Substitutions in a minibinder against a Novosphingopyxis DUF1311 protein

The target is a DUF1311 domain-containing protein from Novosphingopyxis, possibly a single domain of the full protein. The binding site is mostly helical, with a few loop residues near each end of the chain.

Target sequence: MFFAIAMLLSAQDPVITTNQAYNDCLMKLTVSSLDEKKSEKEFVAAANDVCASQRDAYRAAVVKSEREFGSSQADAASYADEEIANILAMMKNNYANYSESNTRPVLR

Starting sequence of the 83-residue minibinder: MSEEEIAKARERRLERLARELNQVLLQLEGFPDMKVDEEAIEELIEETERELAKSSDVPEQLKAQIERIMSQIRQALEERNNQ

Computed backbone of the complex, before any changes:
Amino acid sequence: MFFAIAMLLSAQDPVITTNQAYNDCLMKLTVSSLDEKKSEKEFVAAANDVCASQRDAYRAAVVKSEREFGSSQADAASYADEEIANILAMMKNNYANYSESNTRPVLR
Amino acid sequence: MSEEEIAKARERRLERLARELNQVLLQLEGFPDMKVDEEAIEELIEETERELAKSSDVPEQLKAQIERIMSQIRQALEERNNQ
Repeated sequence: MFFAIAMLLSAQDPVITTNQAYNDCLMKLTVSSLDEKKSEKEFVAAANDVCASQRDAYRAAVVKSEREFGSSQADAASYADEEIANILAMMKNNYANYSESNTRPVLR
Repeated sequence: MSEEEIAKARERRLERLARELNQVLLQLEGFPDMKVDEEAIEELIEETERELAKSSDVPEQLKAQIERIMSQIRQALEERNNQ
């Protein structure tokens, strides 16, 4: 439908903007956590606390988008939770790699 | 399922793939010196190409967006390999 396509292509699409905000929060937290020498477990706990508001906004945007494409609330929520788990798993892996090599990411 | 419901399901699946691809691109751009599983990334691209090929009724703007993201991913991988 017209609105669904426009939402995907727009920089004002809530899925795009909230995804960017959540990733930005996690990337900044990665740098500060490496500086503070947090363990991997401490990093994940901080991510769930410090970036919770960005995560929740992204989750809500994904659920809304999935509902607009016909998913039930339960299916949309399950998919959004899976997306968030995948993002956090990627960041956990990145953190472990930087921590092991004693290096730091280059932020844009 | 009606034709309309089938079209929506295809669009939803492609939307999900577009989001996965975009996340890969963000990771590649945000962590340019991070080790990546290039084989896994290529498998995702191939899955997406197969879905696009099966979906003759995909809105052209969605197809163009997905192709643009895949092109950017391939360029990011090439830059990592070229040093």

All structures and effects here are computed rather than measured, with each effect based on how a predicted interface is rated. Each mutant is made from the parent sequence, meaning the best design so far. Residues belong to the binder unless marked as the target's.

Bearing R19→Y and D33→F, the binder is predicted to bind far less strongly. In the parent, R19 on helix 1 lies against target V15 and forms salt bridges with target E66 and E83, while loop residue D33 only grazes the target. Tyrosine cannot supply that positive charge, but the mutant has no reliable modelled placement, so the cause is uncertain.

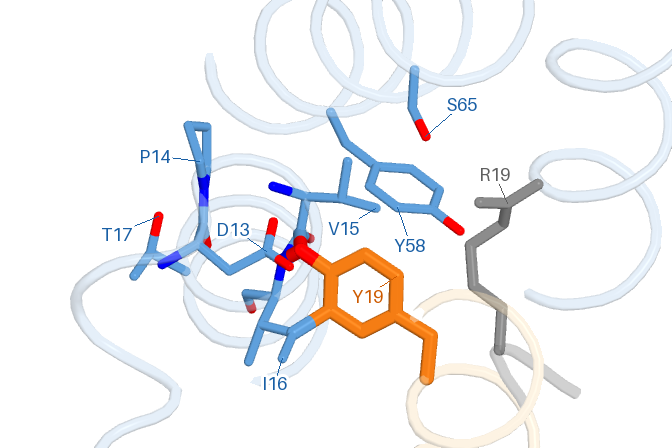
R19→Y near target V15, Y58 and S65, with the old side chain gray, the new one orange and target residues blue. Dashes in these pictures mark polar contacts in a single prediction; the discussion ignores those that don't recur across predictions.

As long as F31→G, M34→Q and Q65→E are included, the binder is expected to fall far short of the parent sequence. Loop residue F31 originally nestles against target M27, M91, N94, Y98 and P105, while M34 meets target N94 and Q65 meets target L9. The mutant cannot be placed with confidence, though glycine would plausibly leave a largely hydrophobic patch uncovered.

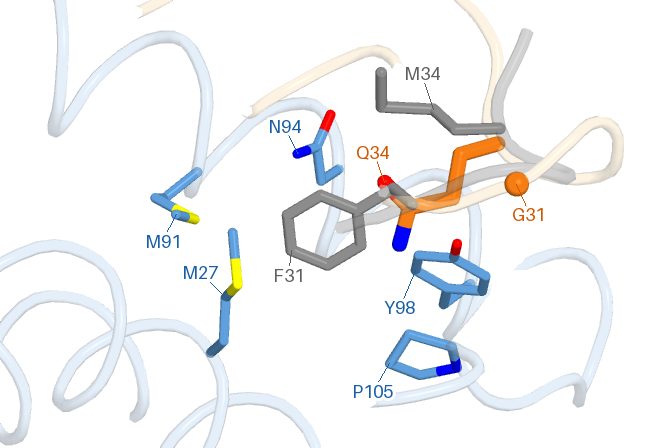
F31→G and M34→Q laid onto the parent's pose, with target M27, M91, N94, Y98 and P105.

If F31→L and Q61→F go ahead, the parent sequence remains by far the better predicted binder. Q61, on helix 3, has no lasting target contact in the parent. Leucine may cover the hydrophobic patch less well than the F31 ring, but no dependable pose emerges to test that idea.

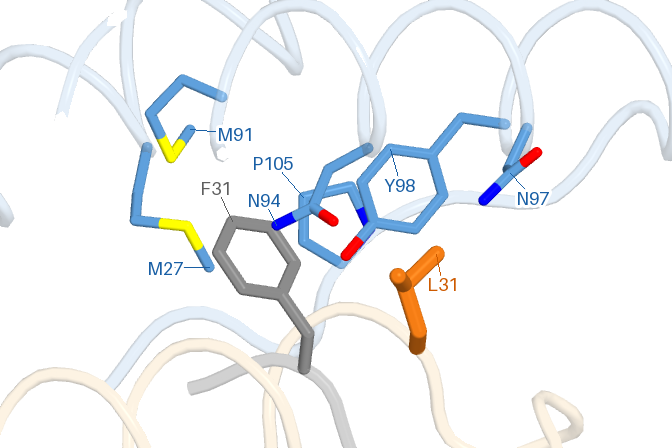
F31→L among target M27, M91, N94 and Y98.

With R12→H and L77→I introduced, predicted affinity rises sharply, and this mutant becomes the parent sequence. On helix 1, H12 lies against target E66 and F69 as arginine does, but trades a hydrogen bond to the target F69 backbone for one to target E66. Nearby, R19 gains a hydrogen bond to target S65 and loses its salt bridge with target E83. The compact polar ring may suit this spot, although a contribution from I77, off the interface on helix 3, cannot be excluded.

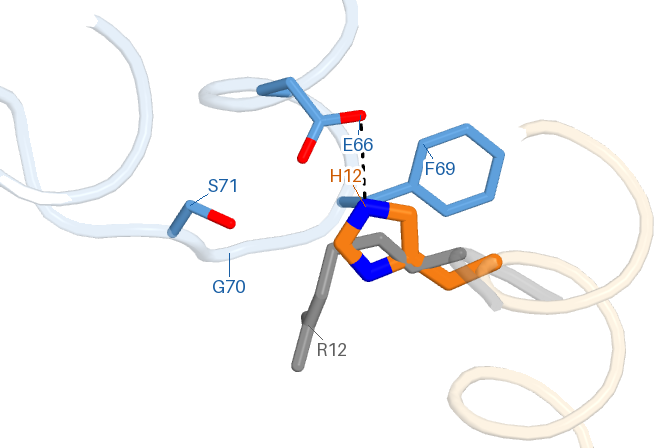
R12→H beside target E66 and F69.

Bearing R19→V and G30→M, the binder is predicted to bind more strongly, and both substitutions are carried forward. V19 gives up the arginine's contacts and rests against target N19. At the end of helix 1, where glycine hardly reaches the target, M30 contacts target M27, T30, M91, N94, Y98 and P105 and makes a backbone hydrogen bond to that tyrosine. The binder shifts, moving E15 from target F69 to target D13, V15 and S65. Filling the hydrophobic patch may outweigh the lost salt bridge, but neither substitution is tested alone.

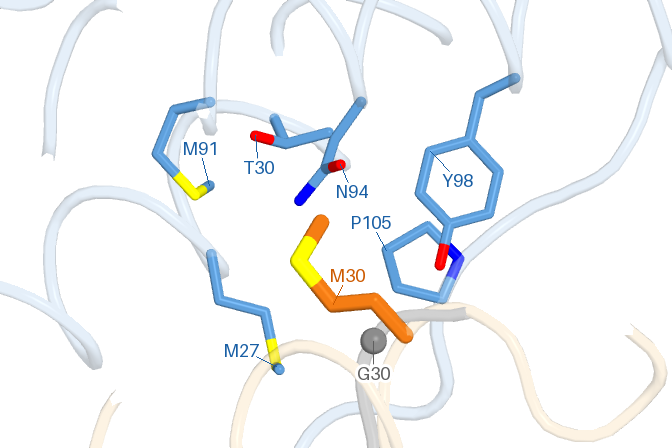
G30→M with the old binder laid onto the new pose, among target M27, T30, M91, N94, Y98 and P105.

As long as it carries E15→T, R16→I and E29→K, all on helix 1, the binder is expected to underperform the parent sequence by a wide margin. T15 still touches target V15 but loses the hydrogen bond to target S65. I16 loses a salt bridge with target E66 and a hydrogen bond to target Y79. K29 meets target M27 instead of pairing with target R108. Any of these polar losses could matter.

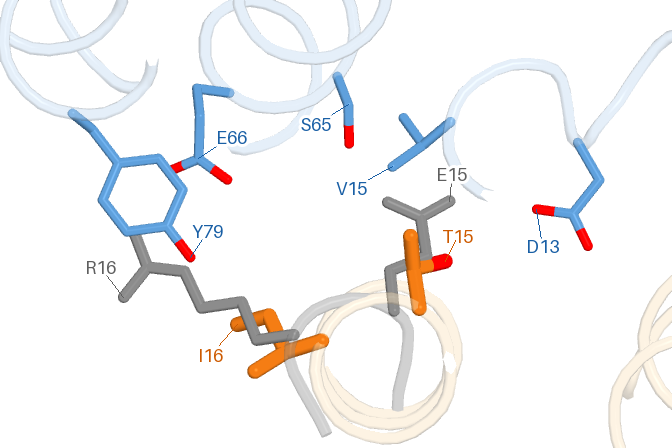
E15→T and R16→I with target D13, V15, S65, E66 and Y79.

If K8→M and L26→W are made, the parent sequence is predicted to be much the stronger binder. Position 8 only brushes the target either way. L26, on helix 1, sits against target N23, M27 and M90, and tryptophan exchanges the last of these for target D24 and M91. Its bulk may disturb the neighbouring fit, since V19, Q27 and F31 all lose contacts.

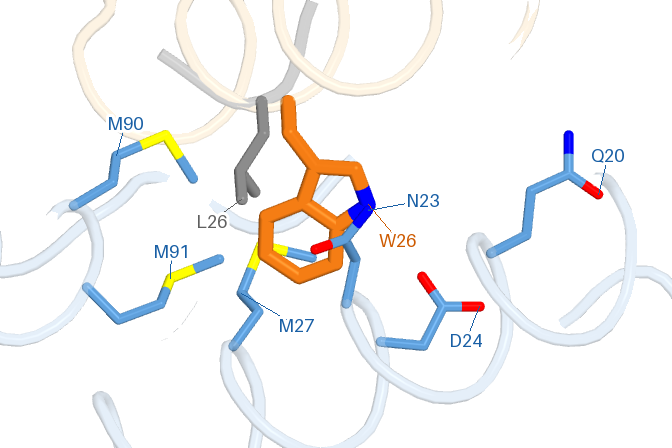
L26→W among target N23, D24, M27, M90 and M91.

With E15→D and Q27→L introduced, computed affinity falls steeply. The shorter D15 loses the hydrogen bond to target S65 yet stays near the like charge of target D13. Q27, also on helix 1, touches target M90 and hydrogen-bonds to target N94, whereas leucine makes no stable contact. Reach and hydrogen bonding may both be at issue.

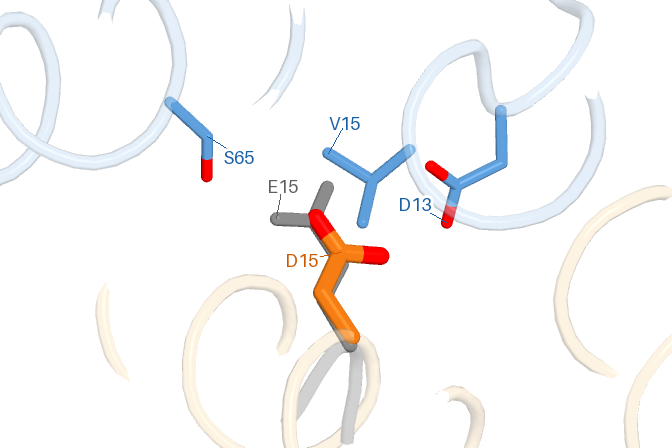
E15→D near target D13, V15 and S65.

Bearing M34→R, E42→R and E51→L, the binder binds more strongly in the prediction, and this mutant becomes the parent sequence. In the loop, R34 settles against target N97, which methionine only skims, while Q23 loses contact with target N19 and I87. Positions 42 and 51 lie on helix 2, off the interface. The contacts do not clearly explain the gain.

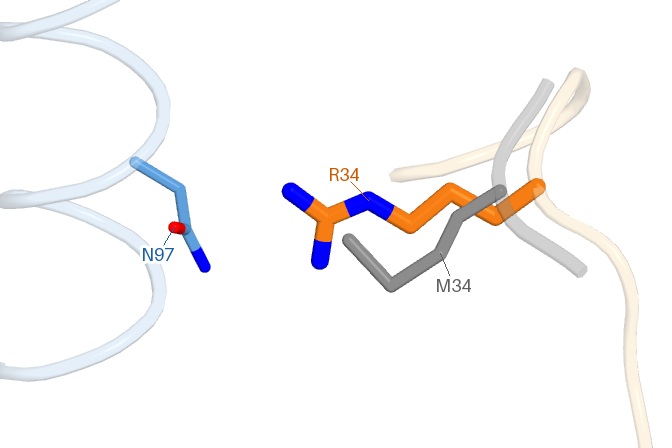
M34→R beside target N97.

As long as H12→M and A18→L are included, the binder is expected to trail far behind the parent sequence. Methionine cannot reproduce the H12 hydrogen bond to target E66, and leucine may crowd the spot where A18 meets target I16. Both ideas are tentative because the mutant has no trustworthy pose.

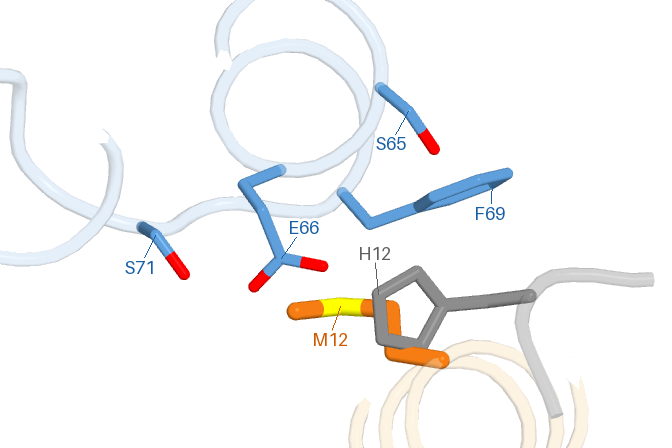
H12→M near target S65, E66 and F69.

If R13→L and R16→K go ahead, the parent sequence is roughly matched in predicted binding and stays in place. Position 13 makes no regular target contact. K16 keeps the salt bridge with target E66 and still lies against target Y79, though without the hydrogen bond. This suggests that positive charge matters more here than that bond.

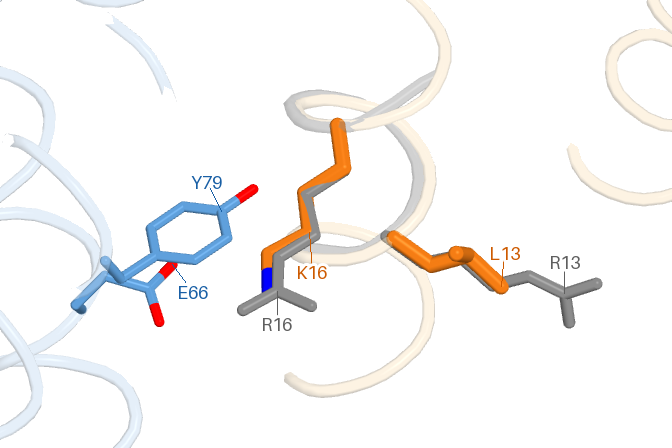
R16→K and R13→L with target E66 and Y79.

With E15→K and E46→A introduced, predicted affinity holds about steady, and neither is adopted. K15 turns a repulsion from target D13 into a salt bridge but loses contact with target V15 and S65, changes that may offset each other. Q23 regains its contacts with target N19 and I87, and position 46 on helix 2 stays off the interface.

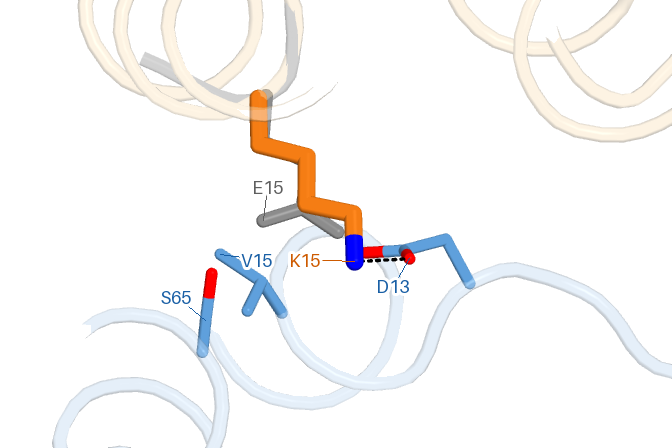
E15→K near target D13, V15 and S65.

Bearing V19→W and F31→S, the binder is predicted to bind far less strongly. Tryptophan may be too large where V19 meets target N19, and serine too small to replace F31 against target N94, N97 and Y98. The mutant's placement is too uncertain to confirm either.

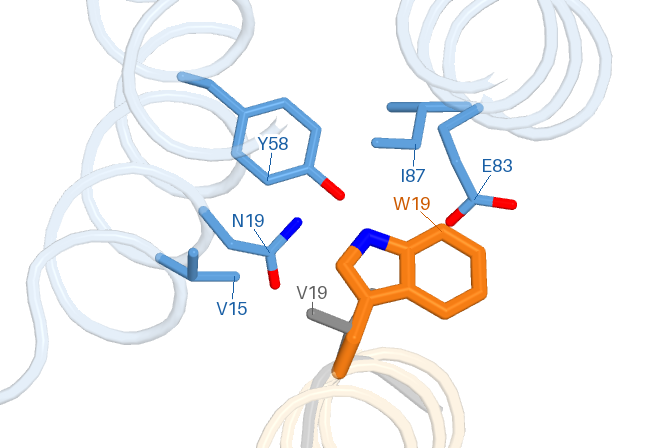
V19→W laid onto the parent's pose, with target V15, N19, Y58, E83 and I87.

As long as A9→V, H12→Q and R16→M are present, the binder is expected to do much worse than the parent sequence. V9 loses alanine's contact with target F69. Q12 keeps the hydrogen bond to target E66 but fits less closely against it. M16 still touches target Y79, but without the hydrogen bond or the salt bridge to target E66. The result fits a need for charge at position 16 without isolating it.

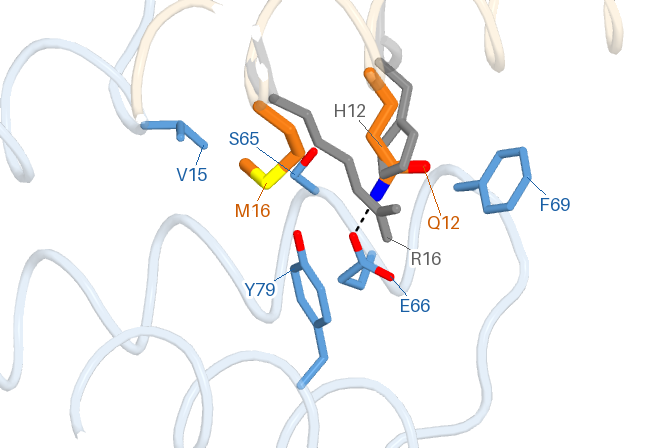
H12→Q and R16→M with target E66, F69 and Y79.

If Q23→Y and R68→Y are made, the parent sequence remains the far better predicted binder. On helix 1, Y23 trades a hydrogen bond to target N23 for contact with target M90. On helix 3, Y68 reaches target M7, whereas arginine grazes target Q12. Despite some new contacts elsewhere, Q27 loses hold of target M90 and N94, and M30 also leaves target N94, perhaps because the ring at 23 displaces its neighbours.

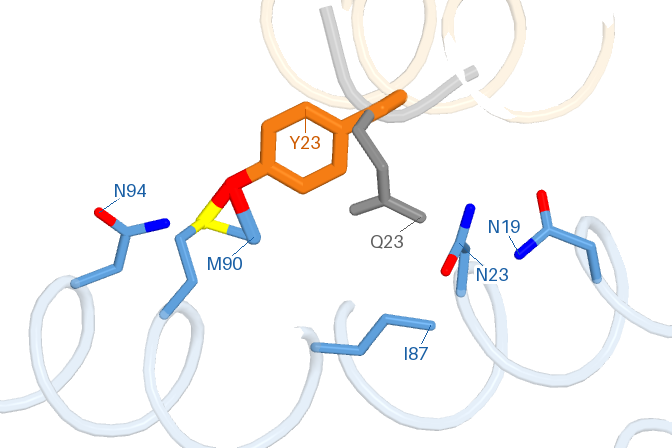
Q23→Y among target N19, N23, I87, M90 and N94.

With E29→L and R68→V introduced, modelled affinity falls. L29 loses the salt bridge with target R108 and only brushes target V106, while V68 gives up a marginal contact with target Q12. The lost charge pair is a plausible cause, though the substitutions are not tested separately.

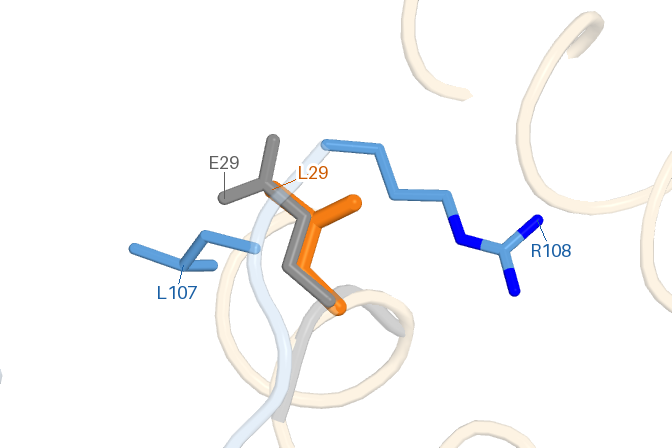
E29→L near target L107 and R108.

The best design overall carries R12→H, R19→V, G30→M, M34→R, E42→R, E51→L and L77→I. It is predicted to bind far better than the starting sequence, with a confidently modelled interface.

Final sequence: MSEEEIAKAREHRLERLAVELNQVLLQLEMFPDRKVDEEAIRELIEETERLLAKSSDVPEQLKAQIERIMSQIRQAIEERNNQ

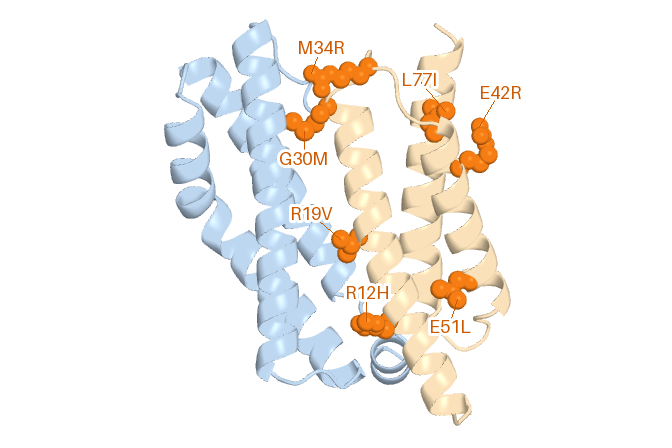
The final complex, with the target pale blue, the binder pale orange and side chains that differ from the start as orange spheres.

The predictions favor an interface carried by helix 1 and the following loop, supported by Q61, L62 and Q65 on helix 3. At one end, they favor histidine at 12 against target E66 and F69, and arginine or lysine at 16 to pair with target E66. Position 15 appears to accept a long side chain of either charge. Further along, they favor glutamines at 23 and 27 for hydrogen bonds to target N23 and N94, and glutamate at 29 opposite target R108. At the other end, M30 and F31 cover the patch around target M91, N94 and Y98, with R34 against target N97.

The predictions disfavor mutants with large aromatics at 19, 23 or 26, smaller residues at 31, or nonpolar replacements at 12, 16, 27 or 29. Because every mutant combines substitutions, each of these preferences is an inference.